# Reading the mutants of a minibinder against a SET domain-containing protein

The target is a SET domain-containing protein from Burkholderiales.

Target sequence: MRRQAIGRRQACASPLVHPASTLMSHFASATPATSPLFRVQTSEIHGEGLFAARALPANTTLGRYGGQRLSPAEVTEMDWNSQITYLFGLSDGMVIDGSRGGNALRHLNHSCSPNCEAVETRTSDGTLQLEIVTLRDVLADEELCIDYALAIDVSESPDRYPCVCLSATCRGTMVASN

Starting binder: MERLEIPALPFARIREGGRSYRLGPYAIRHEGRRYVVVNPPQRFDDESEEEWEERVRRRVREAFPDFPADEIVYLDERLRR

In silico complex, binder last:
Amino acid sequence: MRRQAIGRRQACASPLVHPASTLMSHFASATPATSPLFRVQTSEIHGEGLFAARALPANTTLGRYGGQRLSPAEVTEMDWNSQITYLFGLSDGMVIDGSRGGNALRHLNHSCSPNCEAVETRTSDGTLQLEIVTLRDVLADEELCIDYALAIDVSESPDRYPCVCLSATCRGTMVASN
Amino acid sequence: MERLEIPALPFARIREGGRSYRLGPYAIRHEGRRYVVVNPPQRFDDESEEEWEERVRRRVREAFPDFPADEIVYLDERLRR
């Protein structure tokens, strides 16, 4: 019971505040010559979250998920319990660590009915990268979320990674179904 | 096999041939040995189980040519042999 997620029932589809009308503190916009696509603010899901700064059409690219790239060998040396908050895996075994040199996209929270998707793409030099793309039209002030689809050990319970996003398709867990 | 202490990671979607799926391989070290842990994609509706198994194994062999079969751990029992 005490391991039950503290997560609120208000997942990414429930904007509680209209901060854009009262806050202009997009520190990622050092020179505000263009309108930002998103902003970071406190989330009802977990800590910080990413929110649409304006209406975003489906298939809008929000940006590249930034951070230090770790090789498979480096990943085997990590202390998973003390330093791991913003990791994202790639299909070649590399990991991007958004806690080191990352960007605001590291604040994307989970939803079982996400409005964004992390898509693996390849640069012209063959390097894999992650782009975050909207899956549908997104309203201003809506929280942007992806489906984490966590992979876990066969001996581990999905109950360790609970989700209460309240979507009609909520799995009850952030762990991948399949 | 015992608990492998794998990290709980999100993985991106791969978009290929009009299809979208996740293939979530990552390296770990367990009791002094290295492994590649694979969270395989779902089988497509028009794909037999045999076709799915071959697609997954081929992608893994292509991505990790230096890992023999006993160093690859699938998180789906249908792929464990």
């Amino acid at each position: 019971m005490r391991r039950q997620a503290i997560g609120r029932r208000q997942a990414c589809a429930s904007p509680l505040v209209h901060p854009a009308s009262t806050l202009m503190s997009h520190f990622a916009s050092a020179t505000p010559a263009t309108s930002p696509l998103f902003r970071v603010q406190t989330s009802e899901i977990h800590g910080e979250g990413l929110f649409a700064a304006r209406a975003l059409p489906a298939n809008t690219t929000l940006g590249r998920y930034g951070g230090q790239r770790l090789s498979p060998a480096e990943v085997t040396e990590m202390d998973w319990n003390s330093q791991i908050t913003y990791l994202f895996g790639l299909s070649d075994g590399m990991v991007i660590d958004g806690s080191r040199g990352g960007n605001a996209l590291r604040h994307l929270n989970h939803s079982c009915s996400p409005n964004c998707e992390a898509v693996e793409t390849r640069t012209s030099d063959g390097t894999l990268q992650l782009e975050i793309v909207t899956l549908r039209d997104v309203l201003a002030d809506e929280e942007l979320c992806i489906d984490y689809a966590l992979a876990i050990d066969v001996s581990e319970s999905p109950d360790r990674y609970p989700c209460v996003c309240l979507s009609a398709t909520c799995r009850g867990t952030m762990v991948a179904s399949n | 096999m015992e608990r492998l202490e794998i990290p709980a990671l999100p993985f991106a979607r791969i978009r290929e041939g009009g299809r979208s799926y996740r293939l979530g391989p990552y390296a770990i070290r367990h009791e002094g040995r290295r492994y590649v842990v694979v969270n395989p994609p779902q089988r497509f509706d028009d794909e037999s189980e045999e076709e799915w198994e071959e697609r997954v194994r081929r992608r893994v062999r292509e991505a990790f040519p230096d890992f023999p079969a006993d160093e690859i751990v699938y998180l789906d029992e249908r792929l464990r042999r």

All structures and outcomes here are computed predictions, and none has been tested by experiment.

## I28V and R29S

Are I28V and R29S, in the binder's third strand, a good or a bad idea for binding?

Prediction: A bad idea; expected binding drops sharply.

Binder I28 and R29 lightly touch target T76, and R29 also grazes the acidic E77. The mutant shortens both side chains, removes a positive charge and has no reliable placement on the target. Either change could be responsible. The starting design remains the parent, the best design so far.

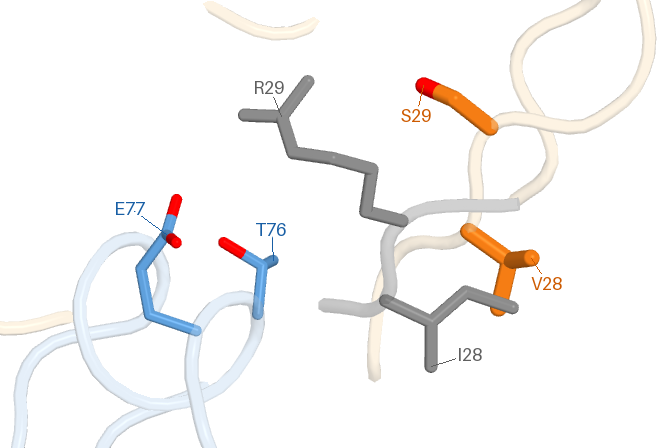
R29S and I28V overlaid on the parent's pose near target T76 and E77, with old side chains gray, new ones orange and target residues blue. These views use one predicted model apiece and draw its polar contacts as dashes; a bond that most other predictions lack is treated as absent in the text.

## R3H

Does R3H, in the binder's opening loop, make a better or a worse binder?

Prediction: A better binder, as modelled.

Binder R3 forms a salt bridge with target E156 but lies near the positively charged R160. H3 only brushes target D153 and S155. Relief from repulsion may outweigh the lost salt bridge, since histidine is mostly neutral. R3H is carried forward.

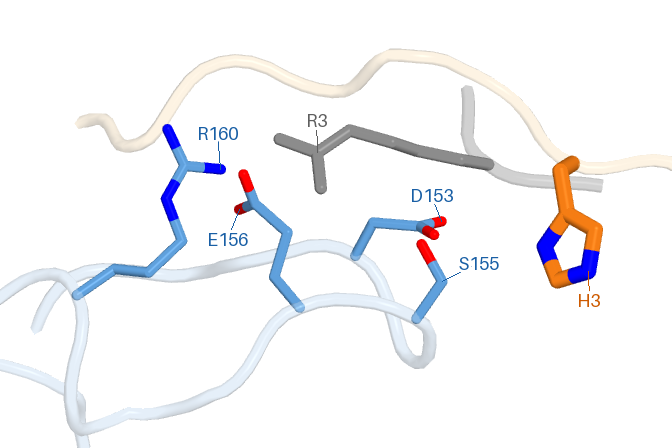
R3H with target D153, S155, E156 and R160.

## L9Y and A12L

Could the loop changes L9Y and A12L weaken the interaction?

Prediction: Yes, they are expected to weaken it greatly.

Binder L9 rests on target L87, while A12 sits against target E120 and L130 and makes a backbone hydrogen bond with G89. With both enlarged, no convincing complex emerges. Crowding at either position is plausible, and the parent stays.

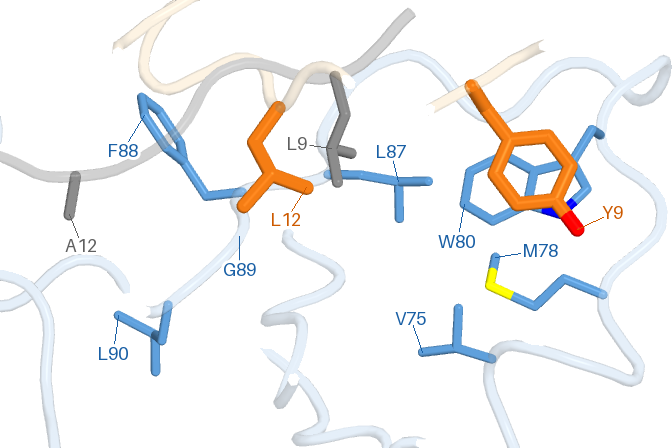
L9Y and A12L overlaid on the parent's pose, near target W80, L87, F88 and G89.

## H3Y

Is H3Y a good or a bad idea for binding?

Prediction: A bad idea; computed binding falls steeply.

Binder H3 only skims target D153 and S155, yet the tyrosine mutant cannot be placed with confidence. Such light contacts do not explain the loss, though this spot may prefer something smaller than tyrosine or arginine. H3 stays.

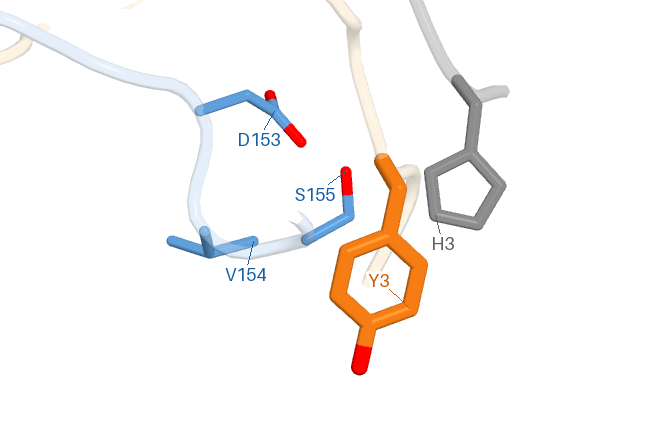
H3Y beside target D153, V154 and S155.

## L4I and F64K

Do the loop changes L4I and F64K give a better or a worse binder?

Prediction: A far worse binder is expected.

Binder L4 grazes target D153, whereas F64 lies against target P72, D92 and G93. The mutant's position is uncertain. Lysine may be a poor substitute for a flat ring against proline and glycine, but L4I could also contribute. Neither is kept.

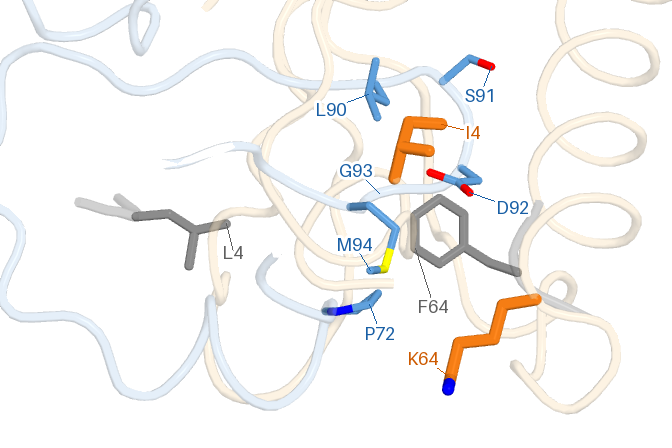
F64K and L4I overlaid on the parent's pose, with target P72, D92 and G93.

## E2S and L23F

Could the loop changes E2S and L23F weaken the interaction?

Prediction: Unlikely; they are predicted to strengthen it greatly.

Binder position 2 has no lasting target contact before or after. L23 only brushes target S91, while F23 packs against it. Elsewhere, binder A12 trades its backbone hydrogen bond with target G89 for packing against A118 and V119, and binder Y26 meets target W80. The broader ring may help seat the binder, although this mutant alone cannot separate the changes. Both enter the parent.

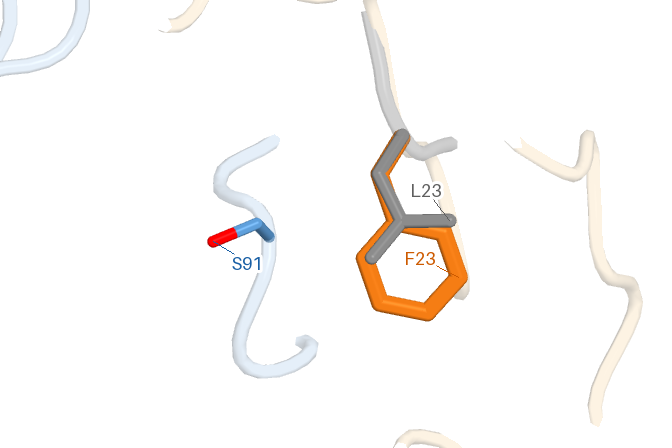
L23F beside target S91.

## R22H

Is the loop change R22H a good or a bad idea?

Prediction: A bad idea; modelled binding drops a long way.

Binder R22 hydrogen-bonds to the backbone of target D147 and leans on A149. The histidine mutant finds no dependable pose, perhaps because the shorter side chain cannot reach that backbone. R22 stays.

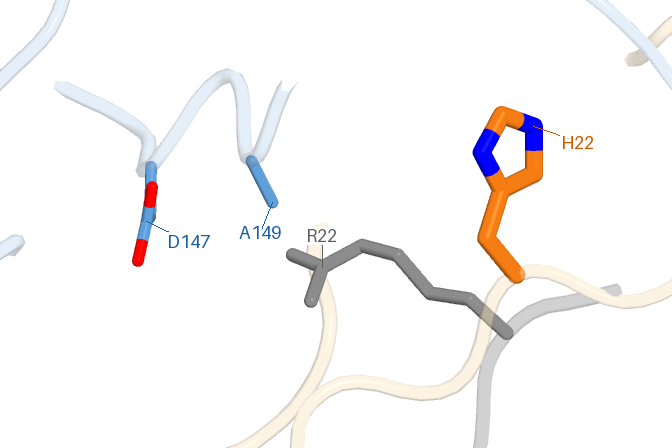
R22H overlaid on the parent's pose near target D147 and A149.

## P10M and R22Y

Would you expect a better or a worse binder from P10M and R22Y?

Prediction: A far worse binder, as computed.

Binder P10 nestles against target F88, Y148 and L150. M10 leaves L150, reaches target T85 and Y86, and adds a backbone hydrogen bond with L87. Binder Y22 loses arginine's hold on target D147 and A149.

Other contacts shift too: binder L9 and F11 engage target A151, while binder R29 loses a salt bridge with target E77. New contacts need not mean improvement, and neither change is kept.

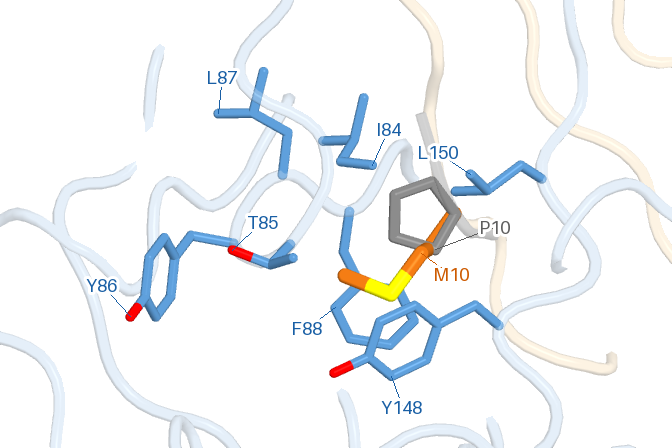
P10M among target T85, Y86, L87, F88, Y148 and L150.

## E5K and F64P

Could the loop changes E5K and F64P weaken the interaction?

Prediction: Yes, a large weakening is expected.

Binder E5 grazes target R160, while K5 has no stable contact. F64 packs against target P72 and G93, while P64 merely brushes D92, and binder F67 takes up contact with P72. Reversing a charge near arginine or losing the aromatic ring could each be costly. The parent stays.

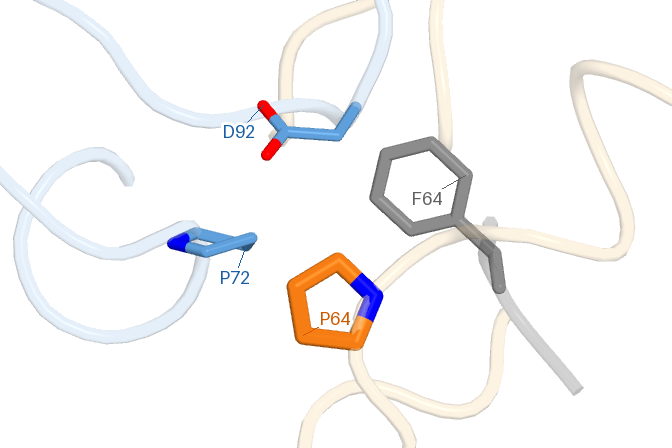
F64P near target P72 and D92, with the parent overlaid on the mutant's pose.

## A12L

Is A12L on its own a good or a bad idea?

Prediction: A bad idea; predicted binding falls sharply.

Binder A12 fits against target A118, V119 and E120, and leucine leaves the complex poorly defined. There seems to be room against this target strand for little more than a methyl group. A12L might therefore also account for the earlier result with L9Y. Alanine stays.

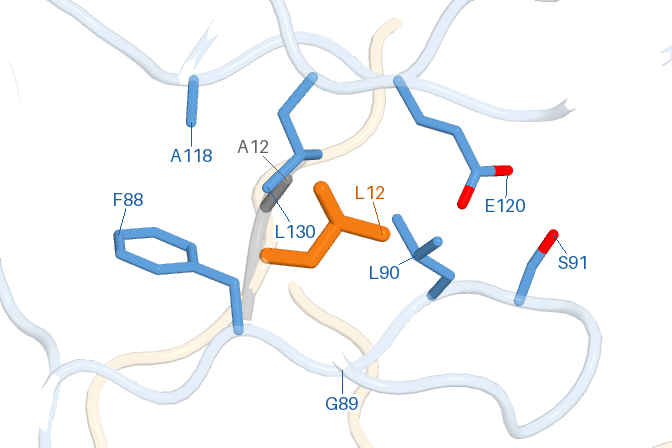
A12L among target G89, A118, E120 and L130.

## E77I

Does E77I, in the binder's last loop, make it better or worse?

Prediction: Neither; modelled binding stays comparable.

Binder E77 hardly touches target V154, and I77 makes no lasting contact, so the added hydrophobic surface finds no partner. Binder Y26 also leaves target W80, suggesting that this contact is dispensable. The parent is unchanged.

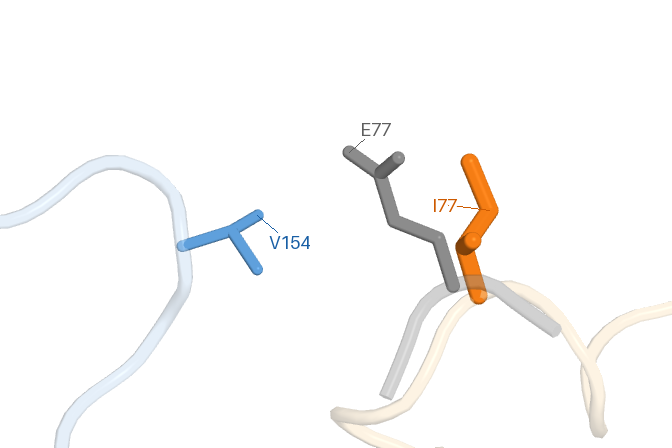
Binder E77I near target V154.

## A69P and L75K

Could the loop changes A69P and L75K weaken the interaction?

Prediction: Yes, the computed interaction is much weaker.

Binder A69 has no steady partner, but L75 lies against target A151, I152 and D153. The mutant has no trustworthy pose. Lysine may suit that partly nonpolar patch poorly, or proline may distort the loop. Neither is kept.

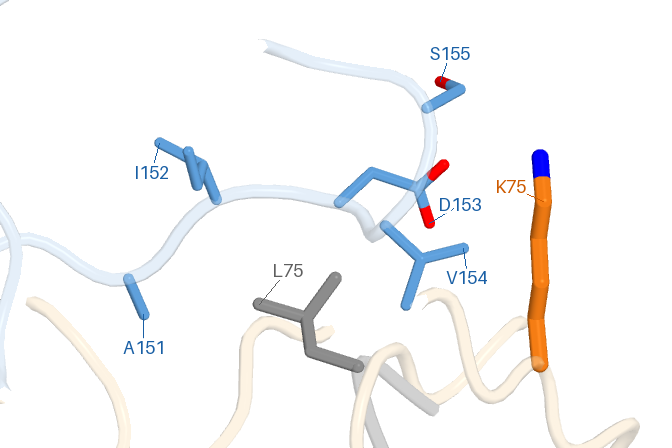
L75K overlaid on the parent's pose near target A151, I152 and D153.

## R13Q

Is R13Q, in the binder's first strand, a good or a bad idea?

Prediction: A bad idea; expected affinity drops greatly.

Binder R13 forms a salt bridge with target E117, and its backbone pairs with target A118 and E120. With glutamine, the placement becomes unreliable. Glutamine could make the same backbone bonds, so arginine's charge and reach probably matter. R13 stays.

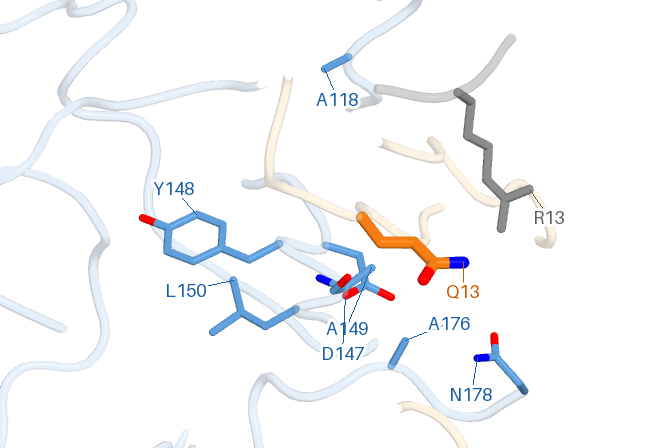
R13Q overlaid on the parent's pose near target A118, D147 and Y148.

## I14T

Does I14T, in the same strand, give a better or a worse binder?

Prediction: A much worse binder is predicted.

Binder I14 rests against target E120, and the threonine mutant settles into no clear pose. Both residues are beta-branched and suit strands, which points to the lost nonpolar bulk as the likely cause. I14 stays.

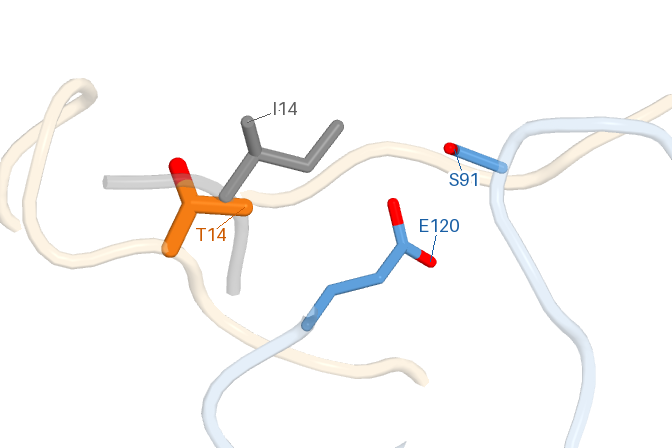
I14T with target S91 and E120.

## R29K

Could R29K, in the binder's third strand, weaken the interaction?

Prediction: Unlikely; it is expected to strengthen it.

Both R29 and K29 pack against target T76 and form a salt bridge with target E77. A positive charge suits this acidic neighbor, but the contacts do not explain lysine's advantage. R29K joins the parent.

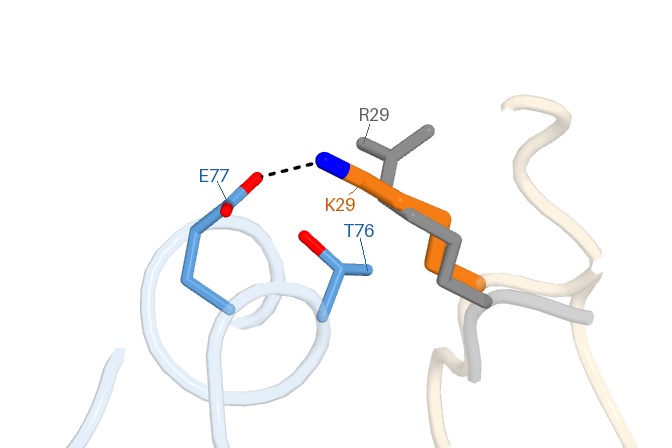
R29K beside target T76 and E77.

## L9E and P25T

Are L9E and P25T a good or a bad idea for binding?

Prediction: A bad idea; modelled binding drops.

Binder L9 packs against target L87, whereas E9 instead makes a backbone hydrogen bond with target A151. In the third strand, P25 sits on target S91, while T25 only skims L90 through G93. Binder P10 also loses its backbone bond with target G89, and binder F11 leaves target L90. A charge beside hydrophobic L87 may displace the loop, though P25T could share the blame. The parent stays.

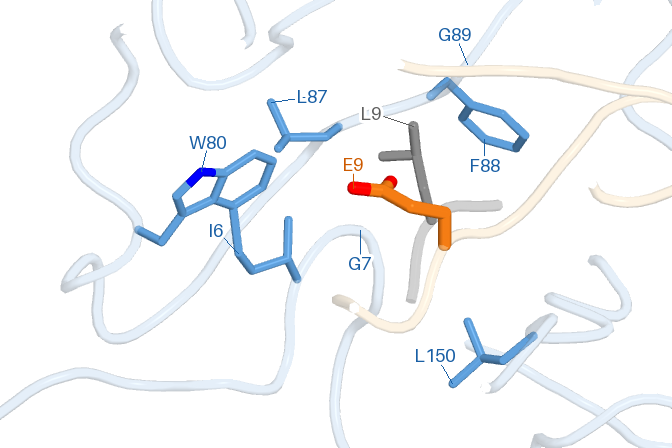
L9E among target W80, L87, F88, G89 and L150.

## A63S

Does A63S, in the binder's helix, make it better or worse?

Prediction: Neither; expected binding is about the same.

Binder A63 touches target D92. S63 keeps that contact and adds a hydrogen bond to the backbone of target S91. The new bond may simply replace one with water, for little net gain. The parent keeps alanine.

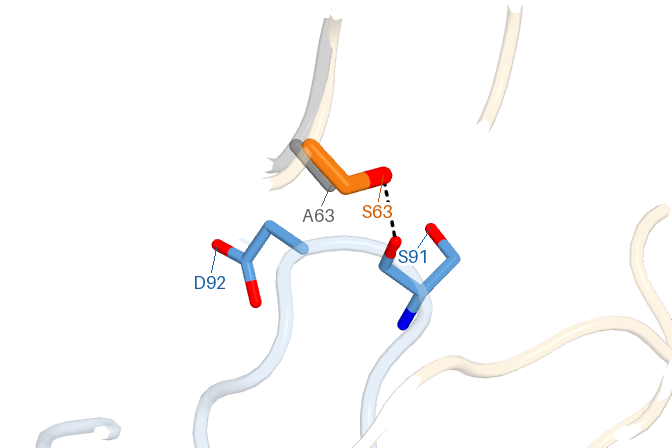
A63S beside target S91 and D92.

## F23L

Could F23L weaken the interaction?

Prediction: Yes, it is predicted to weaken it greatly.

Binder F23 packs against target S91, which L23 barely reaches. Because S2 remains, this reversal isolates position 23 and supports phenylalanine as a major source of the earlier gain, probably through its broader face. F23 stays.

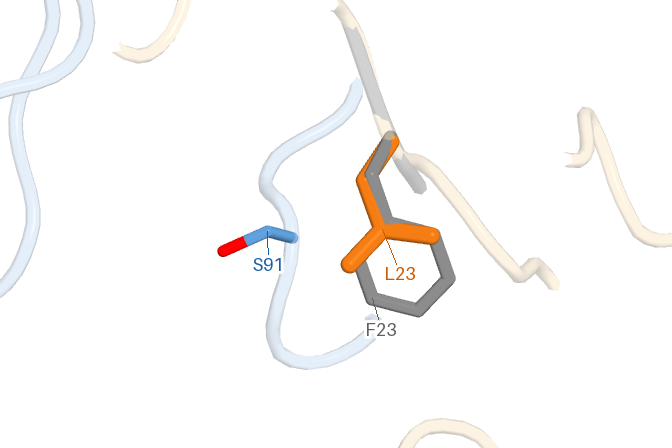
F23L beside target S91.

## What this target wants from a binder

The best design carries E2S, R3H, L23F and R29K. It ranks far above the start and has a confidently predicted interface.

Final binder: MSHLEIPALPFARIREGGRSYRFGPYAIKHEGRRYVVVNPPQRFDDESEEEWEERVRRRVREAFPDFPADEIVYLDERLRR

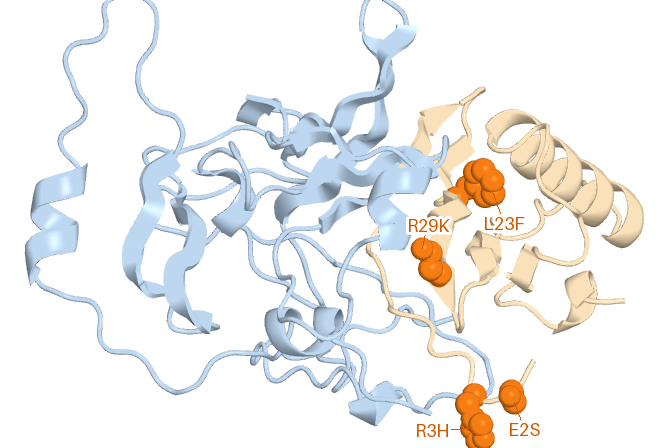
The final complex, with the target pale blue, the binder pale orange and side chains that differ from the start as orange spheres.

The predictions favor a close fit along binder positions 9 to 15, with backbone hydrogen bonds to target G89, A118 and E120. Single changes support a small alanine at 12, a positive arginine at 13 facing target E117, and a nonpolar isoleucine at 14. Elsewhere on the binder, they favor arginine at 22 near target A149, phenylalanine at 23 against target S91, lysine at 29 beside target E77, and histidine over arginine or tyrosine at 3.

Paired changes give less certain support for keeping binder L9, P10, P25, F64 and L75, all nonpolar side chains that pack against the target.

The predictions argue against adding bulk at binder position 12, removing the charge at 13, making 14 polar, replacing arginine with a ring at 22, or losing the ring at 23. An extra hydrogen bond at 63 or a hydrophobic residue at 77 brings no expected benefit.